# Shaping a minibinder for a Mycolicibacterium TIGR02444 family protein

The target is a TIGR02444 family protein from Mycolicibacterium. Its binding site is mostly helical, with a hydrophobic patch bordered by polar and charged side chains.

Target sequence: MTSQESEFRQFALSVYAVDGVSSAALLLQDGTDSDVNVLLLAAYIGAVRGRAFRAQDLVAARRRTQRWNREVVRPLRDIRTRLKTGPAPAPNSATDDLREQVKALELAAELIEINELSLMPIDFEAPAATGKPADRAAEAMRSVVTVSAGRSPTPSENRAVATIAAAAGQFSEESE

Starting binder, 64 residues: MKIKFEDVSYEQAAQILLDAAKNGNPDSFSFLLRQIYRKIKKNAKTPEQKKIYEEVKKLFDKVY

Backbone model:
Amino acid sequence: MTSQESEFRQFALSVYAVDGVSSAALLLQDGTDSDVNVLLLAAYIGAVRGRAFRAQDLVAARRRTQRWNREVVRPLRDIRTRLKTGPAPAPNSATDDLREQVKALELAAELIEINELSLMPIDFEAPAATGKPADRAAEAMRSVVTVSAGRSPTPSENRAVATIAAAAGQFSEESE
Amino acid sequence: MKIKFEDVSYEQAAQILLDAAKNGNPDSFSFLLRQIYRKIKKNAKTPEQKKIYEEVKKLFDKVY
Repeated sequence: MTSQESEFRQFALSVYAVDGVSSAALLLQDGTDSDVNVLLLAAYIGAVRGRAFRAQDLVAARRRTQRWNREVVRPLRDIRTRLKTGPAPAPNSATDDLREQVKALELAAELIEINELSLMPIDFEAPAATGKPADRAAEAMRSVVTVSAGRSPTPSENRAVATIAAAAGQFSEESE
Repeated sequence: MKIKFEDVSYEQAAQILLDAAKNGNPDSFSFLLRQIYRKIKKNAKTPEQKKIYEEVKKLFDKVY
């Protein structure tokens, strides 16, 4: 695991744990069809990496991981789901233990997908973002929200972005 | 400052999961929620923590 991959993971977990952030993320997810993982990636790129995150970057991010998701993550999820009720001899204590291992593999595959997304700023010549870390995070996140919703964010959605962006900025300043 | 994941208390982690389970769609849970869930599952040590874990488990076993 590279230091950048570890840093994004620590960023995401730390920011998500700040009061109000998980609720703000769910509001954006439900209201704008935004992926929380992508919202946090955009916040990380803006606040910590100091780069812009634009509509074309979101499209590139999704294309980067779609086969991995289809061919690895989803099949593992299907196995996990099936083992809950069958096939015979499942379910029993031994097959429940197997199912717990499949849950762990599914999570590892999702983390690989997230780490692939985190490599984008290195792979692309994205322009530098300006402003304080929180402002850079908010701008990056608004790009995700705008593309995902197909419209400008509402006032409540902008407040949700500001909540997450403030936590992102706080993380960035302490890391520097 | 309390913005490191390793410093998140058991109770805070559990509250995040309870809020998400009550208000969100479990099929759209992020890797973040799954990581937090694994944290409280693995680290329930005191009787109070085990009681909290069982409450969270009840909600998550219906959907996860």

All structures and binding effects described here are computed, not measured.

At the start, the binder's helix 2 lies against target L13, Y16, L107 and L111. Its N-terminal loop runs past target S14 and Q170, helix 1 meets target Y16 and A17, and the C-terminus reaches target R80, K84 and R99. Each mutant is built from and compared with the parent, the best design so far. Replacements are always in the binder, and target residues are marked as such.

## The helices and their flanking loops

What does I16→M do in helix 1? The mutant is predicted to bind worse, so the parent stays. Isoleucine rests against target Y16 and A17. With methionine the binder cannot be placed reliably, so it is only an inference that a longer, more flexible chain suits this spot poorly.

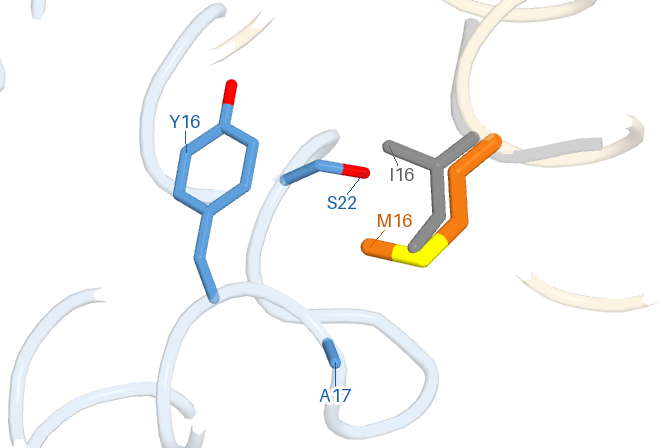
I16→M laid onto the parent's pose near target Y16, A17 and S22, with the old side chain gray, the new one orange and target residues blue. These views use one predicted model apiece and draw its polar contacts as dashes; a bond that most other predictions lack is treated as absent in the text.

Does R38→K in helix 2 matter? It ranks about the same and is not kept. Arginine only grazes target L107 and lysine has no lasting contact, suggesting a peripheral position where either positive side chain serves.

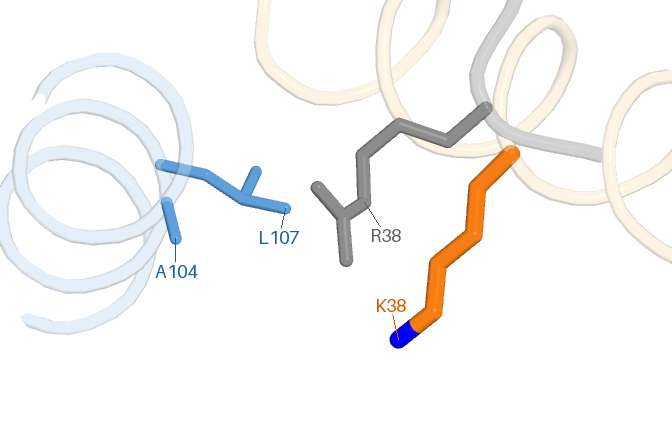
R38→K near target A104 and L107.

How does F5→I + I16→N fare? It ranks lower and is dropped. In the parent, loop residue F5 lies against target L13 and I16 against target Y16 and A17. Both replacements reduce hydrophobic surface, but the mutant's pose is uncertain and neither can be blamed alone.

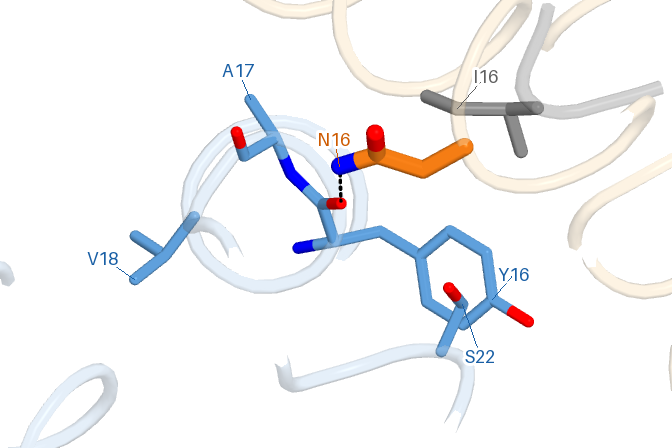
I16→N with target Y16, A17, V18 and S22.

What about I16→T + K62→E, in helices 1 and 3? This mutant is predicted to bind better and becomes the parent. Threonine, branched like isoleucine but bearing a hydroxyl, still touches target Y16 and adds a hydrogen bond to the backbone of target A17. Where K62 only brushes target K84, E62 bonds to it through its backbone, and the reversed charge may suit that basic neighbor. Either replacement could supply the gain.

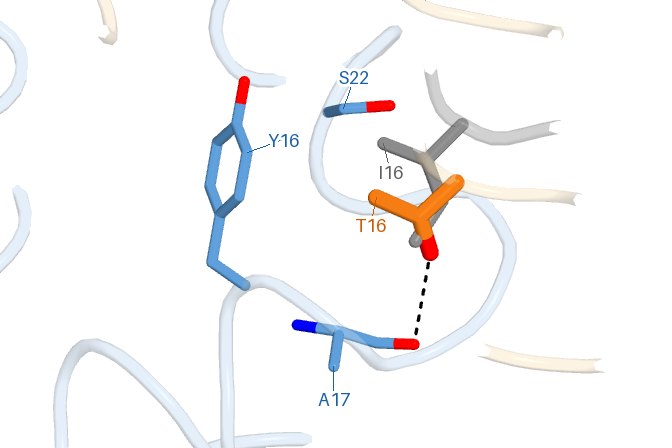
I16→T beside target Y16, A17 and S22.

What follows from K2→R + Q15→K + F29→A? The combination is expected to enhance affinity, and all three are carried forward. In helix 1, K15 turns a glancing contact with target D19 into a salt bridge. Position 2 trades a hydrogen bond with target E173 for one to the backbone of target F171. In helix 2, A29 keeps target Y16 but gives up phenylalanine's contacts with target A25, L26 and V36. The charge pair plausibly helps, though it is not tested alone.

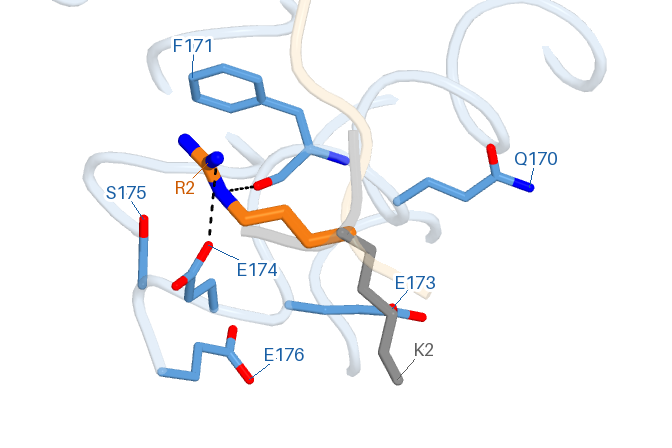
K2→R near target Q170, F171 and E173 to E176.

How does F5→Q + N25→L + A29→K compare? It ranks far lower, has no dependable pose and is discarded. The parent's F5 covers target L13, S14 and A17, its A29 sits against target Y16, and its loop residue N25 hardly reaches target L26. Losing the ring or crowding a charge against the tyrosine could each be costly.

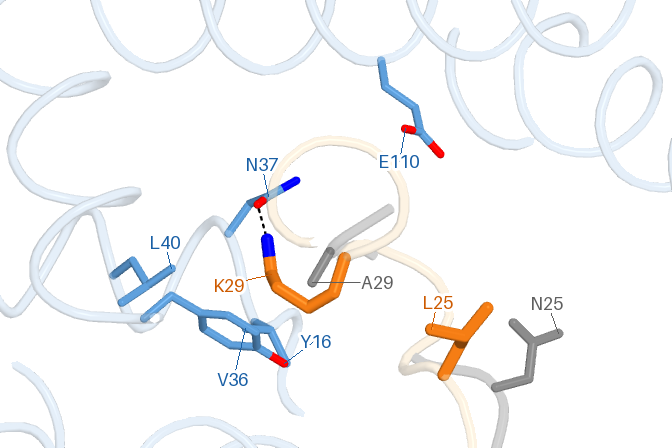
N25→L + A29→K with target Y16, V36, N37, L40 and E110.

What happens with M1→V + I3→Q + E62→Q, near the binder's two ends? Predicted binding is far worse, and the parent stands. I3 nestles against target S14, Q170 and F171, E62 bonds to target K84, and M1 makes little contact. Polar glutamine may fit position 3 badly, but no trustworthy pose shows which replacement matters.

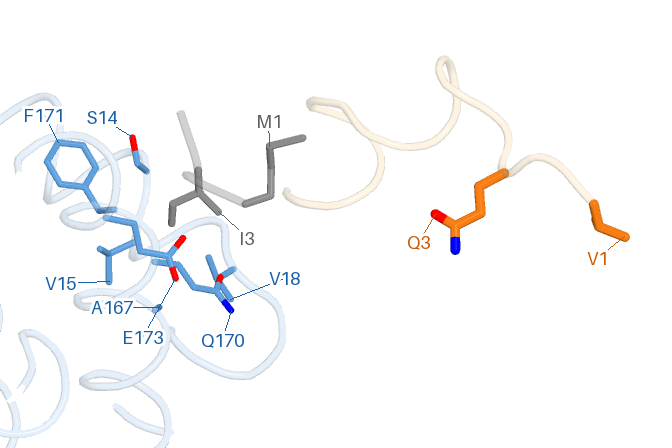
M1→V + I3→Q laid onto the parent's pose near target S14, Q170, F171 and E173.

What does S28→K do in the loop before helix 2? It is expected to reduce affinity sharply and is rejected. Serine hydrogen-bonds to target Q29 and, through its backbone, to target N37. The mutant's placement is unresolved, but lysine is probably too long to preserve this close polar fit.

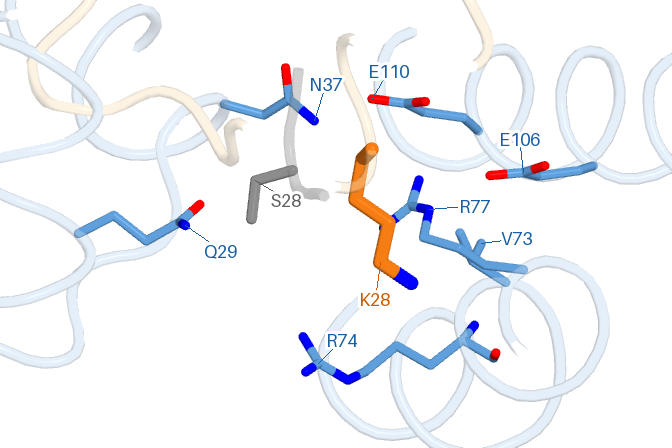
S28→K laid onto the parent's pose near target Q29, N37, R74 and R77.

Does I3→L change the ranking? It comes out about level, so isoleucine stays. Leucine meets the same target S14, Q170 and F171, although the backbone bond to target Q170 disappears. Hydrophobic bulk seems to count for more here than exact branching.

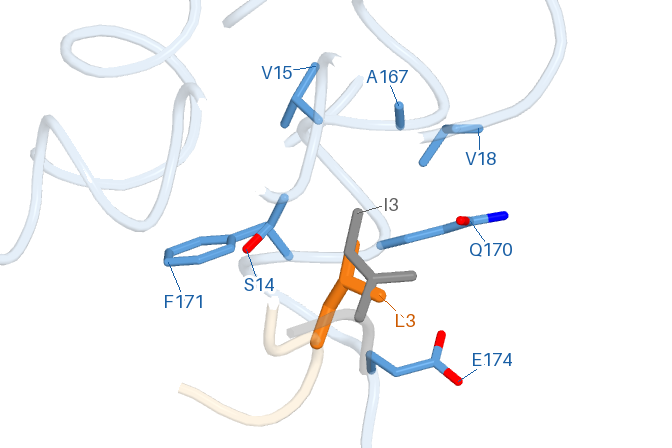
I3→L among target S14, V15, Q170 and F171.

What is the effect of R2→Y + K15→Y + R34→Y? The mutant is predicted to bind worse and is set aside. The tyrosines touch target Q170, D19 and L107, respectively, but the salt bridges from K15 to target D19 and from R34 in helix 2 to target E106 vanish. Neutral rings may be poor substitutes for positive charges facing these acids.

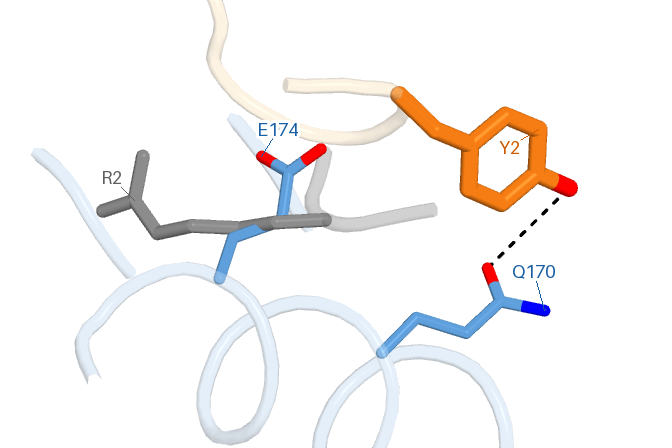
R2→Y near target Q170 and E174, with the parent laid onto the mutant's pose.

## Helix 2 and the surrounding fold

How does L33→I fare in helix 2? It is predicted to bind far better and becomes the parent. Both isomers lean on target Y16, so the local contact does not explain so large a gain. Elsewhere, A29 reaches target V36, and T16 gains contact with target Y16 and a backbone bond to target S22, while some other contacts lapse. The altered branching may reseat the binder.

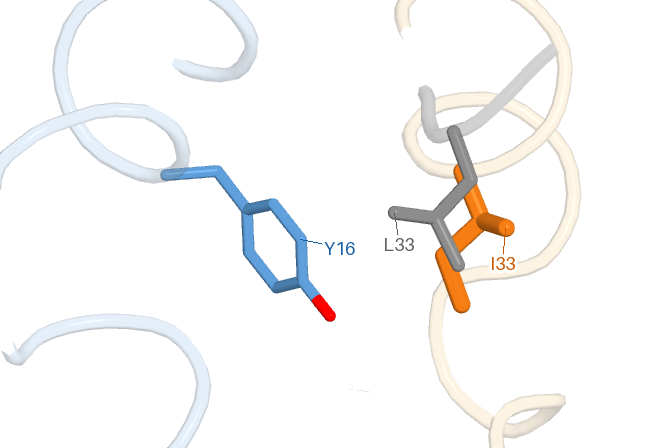
L33→I beside target Y16.

What comes of A29→V + F31→H + L32→Y in the same helix? The mutant ranks far lower and is not retained. In the parent, A29 meets target Y16 and V36, F31 covers target L111 and I114, and L32 fits against target A12, L13 and Y16. Added bulk or polarity could disrupt this hydrophobic center, though no reliable pose confirms it.

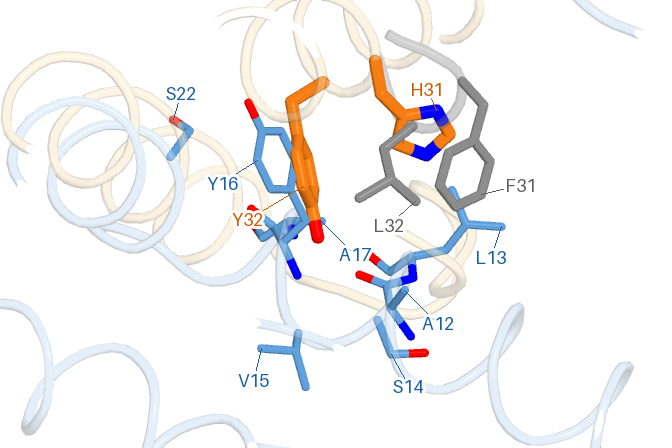
F31→H + L32→Y laid onto the parent's pose near target A12, L13 and Y16.

And F60→Y, in helix 3? It ranks higher and is carried forward. Neither ring contacts the target consistently. Elsewhere, N23 gains a hydrogen bond to target S23, N25 a backbone bond to target Q29, and S28 a contact with target D35. The effect appears indirect, and the contacts do not reveal how the added hydroxyl produces it.

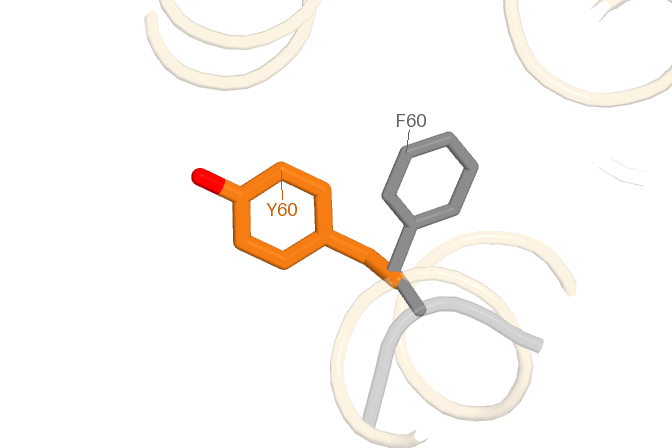
F60→Y, with no target residue close enough to draw.

What does Q35→L do in helix 2? It is expected to reduce affinity greatly, so glutamine stays. Q35 lies against target L13, whereas leucine only skims target L13, L107 and L111. Hydrogen bonds from F5 to target S14 and from Q12 to target A17 also go. Glutamine's reach or polarity may matter even beside hydrophobic neighbors.

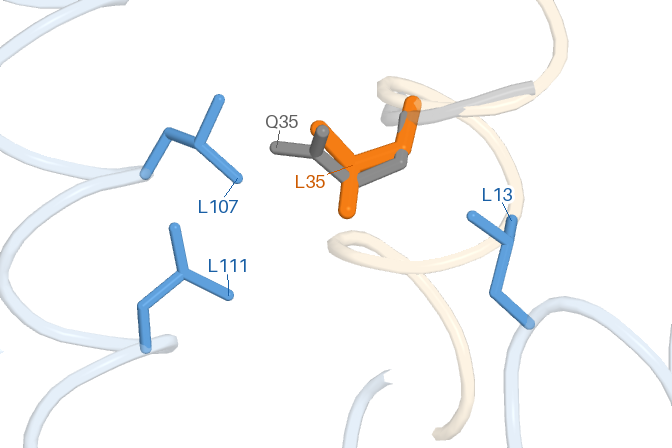
Q35→L with target L13, L107 and L111.

## The binder's termini

Where does R2→V + K15→Q + Y64→F rank? It ranks lower, leaving the parent in place. V2 loses arginine's hold on target F171, and Q15 loses the salt bridge to target D19. F64 makes backbone bonds to target R80 and R99 but lacks tyrosine's packing against target R80. Any of these losses could contribute.

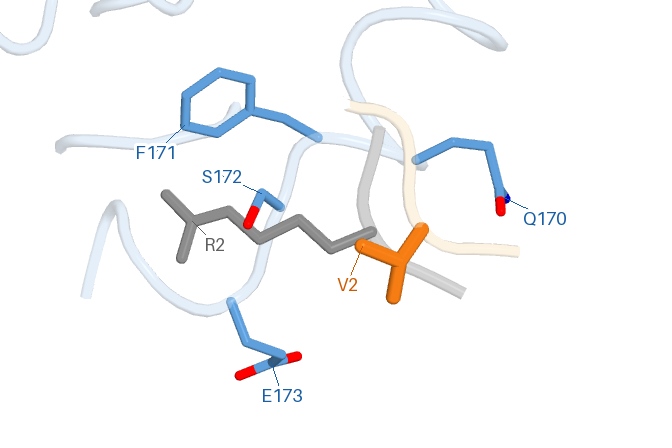
R2→V near target Q170, F171, S172 and E173.

What about R2→V + Y10→A? This mutant is predicted to bind far worse and is dropped. V2 now spreads over target S14, V18, A167, Q170 and F171, while I3 loses target S14, V15 and Q170, as though the loop has slipped. Position 10 in helix 1 has no stable target contact either way. Its tyrosine might support the binder's fold, but that is not tested separately.

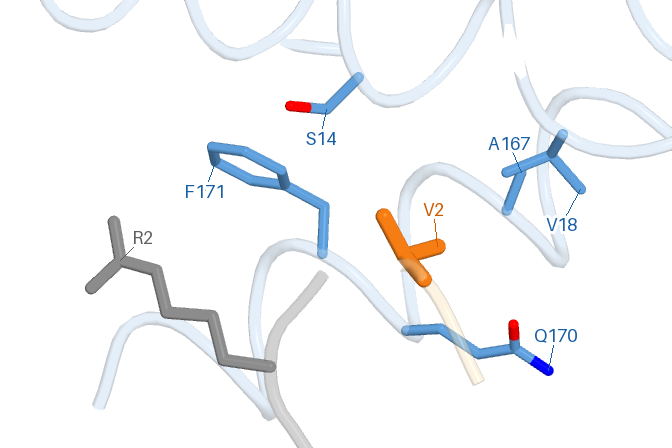
R2→V with target S14, V18, A167, Q170 and F171, with the parent laid onto the mutant's pose.

How does Y64→D fare at the C-terminus? It ranks far lower, and tyrosine is kept. Aspartate retains the backbone bond to target R99 and forms a salt bridge with target K103, but no longer rests on target R80. In helix 1, T16 and N23 also lose contacts. The new charge pair apparently cannot make up for a ring lying against arginine.

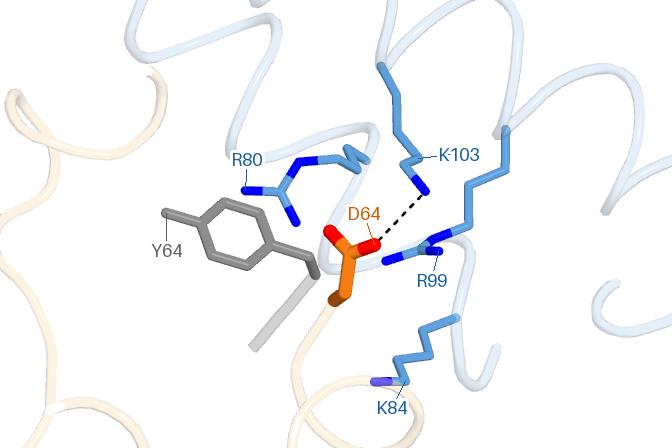
Y64→D among target R80, K84, R99 and K103.

## The whole interface

The best design is the F60→Y mutant, which carries K2→R + Q15→K + I16→T + F29→A + L33→I + F60→Y + K62→E. It is predicted to bind far better than the start, with a confidently modelled interface.

Its sequence: MRIKFEDVSYEQAAKTLLDAAKNGNPDSASFLIRQIYRKIKKNAKTPEQKKIYEEVKKLYDEVY

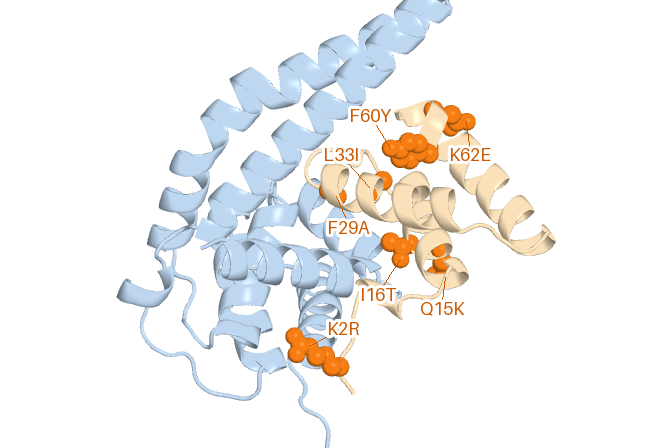
The final complex, with the target pale blue, the binder pale orange and side chains that differ from the start as orange spheres.

The predictions favor a hydrophobic face on helix 2, with A29, F31, L32, I33 and I36 covering target L13, Y16, L111 and their neighbors. Single replacements support isoleucine over leucine at 33, glutamine over leucine at 35 and, away from the interface, tyrosine over phenylalanine at 60.

Around that center, they favor a small hydrogen-bonding serine at 28, isoleucine or leucine at 3, and tyrosine at 64 against target R80. Combined replacements give weaker support to aromatic F5, small polar T16, R2 beside target F171, E62 near target K84, and positive charges at 15 and 34 facing target D19 and E106.

The predictions argue against methionine at 16, lysine at 28 and aspartate at 64. Less certainly, they also disfavor making the hydrophobic anchors polar or removing the charges that pair with the target's acids.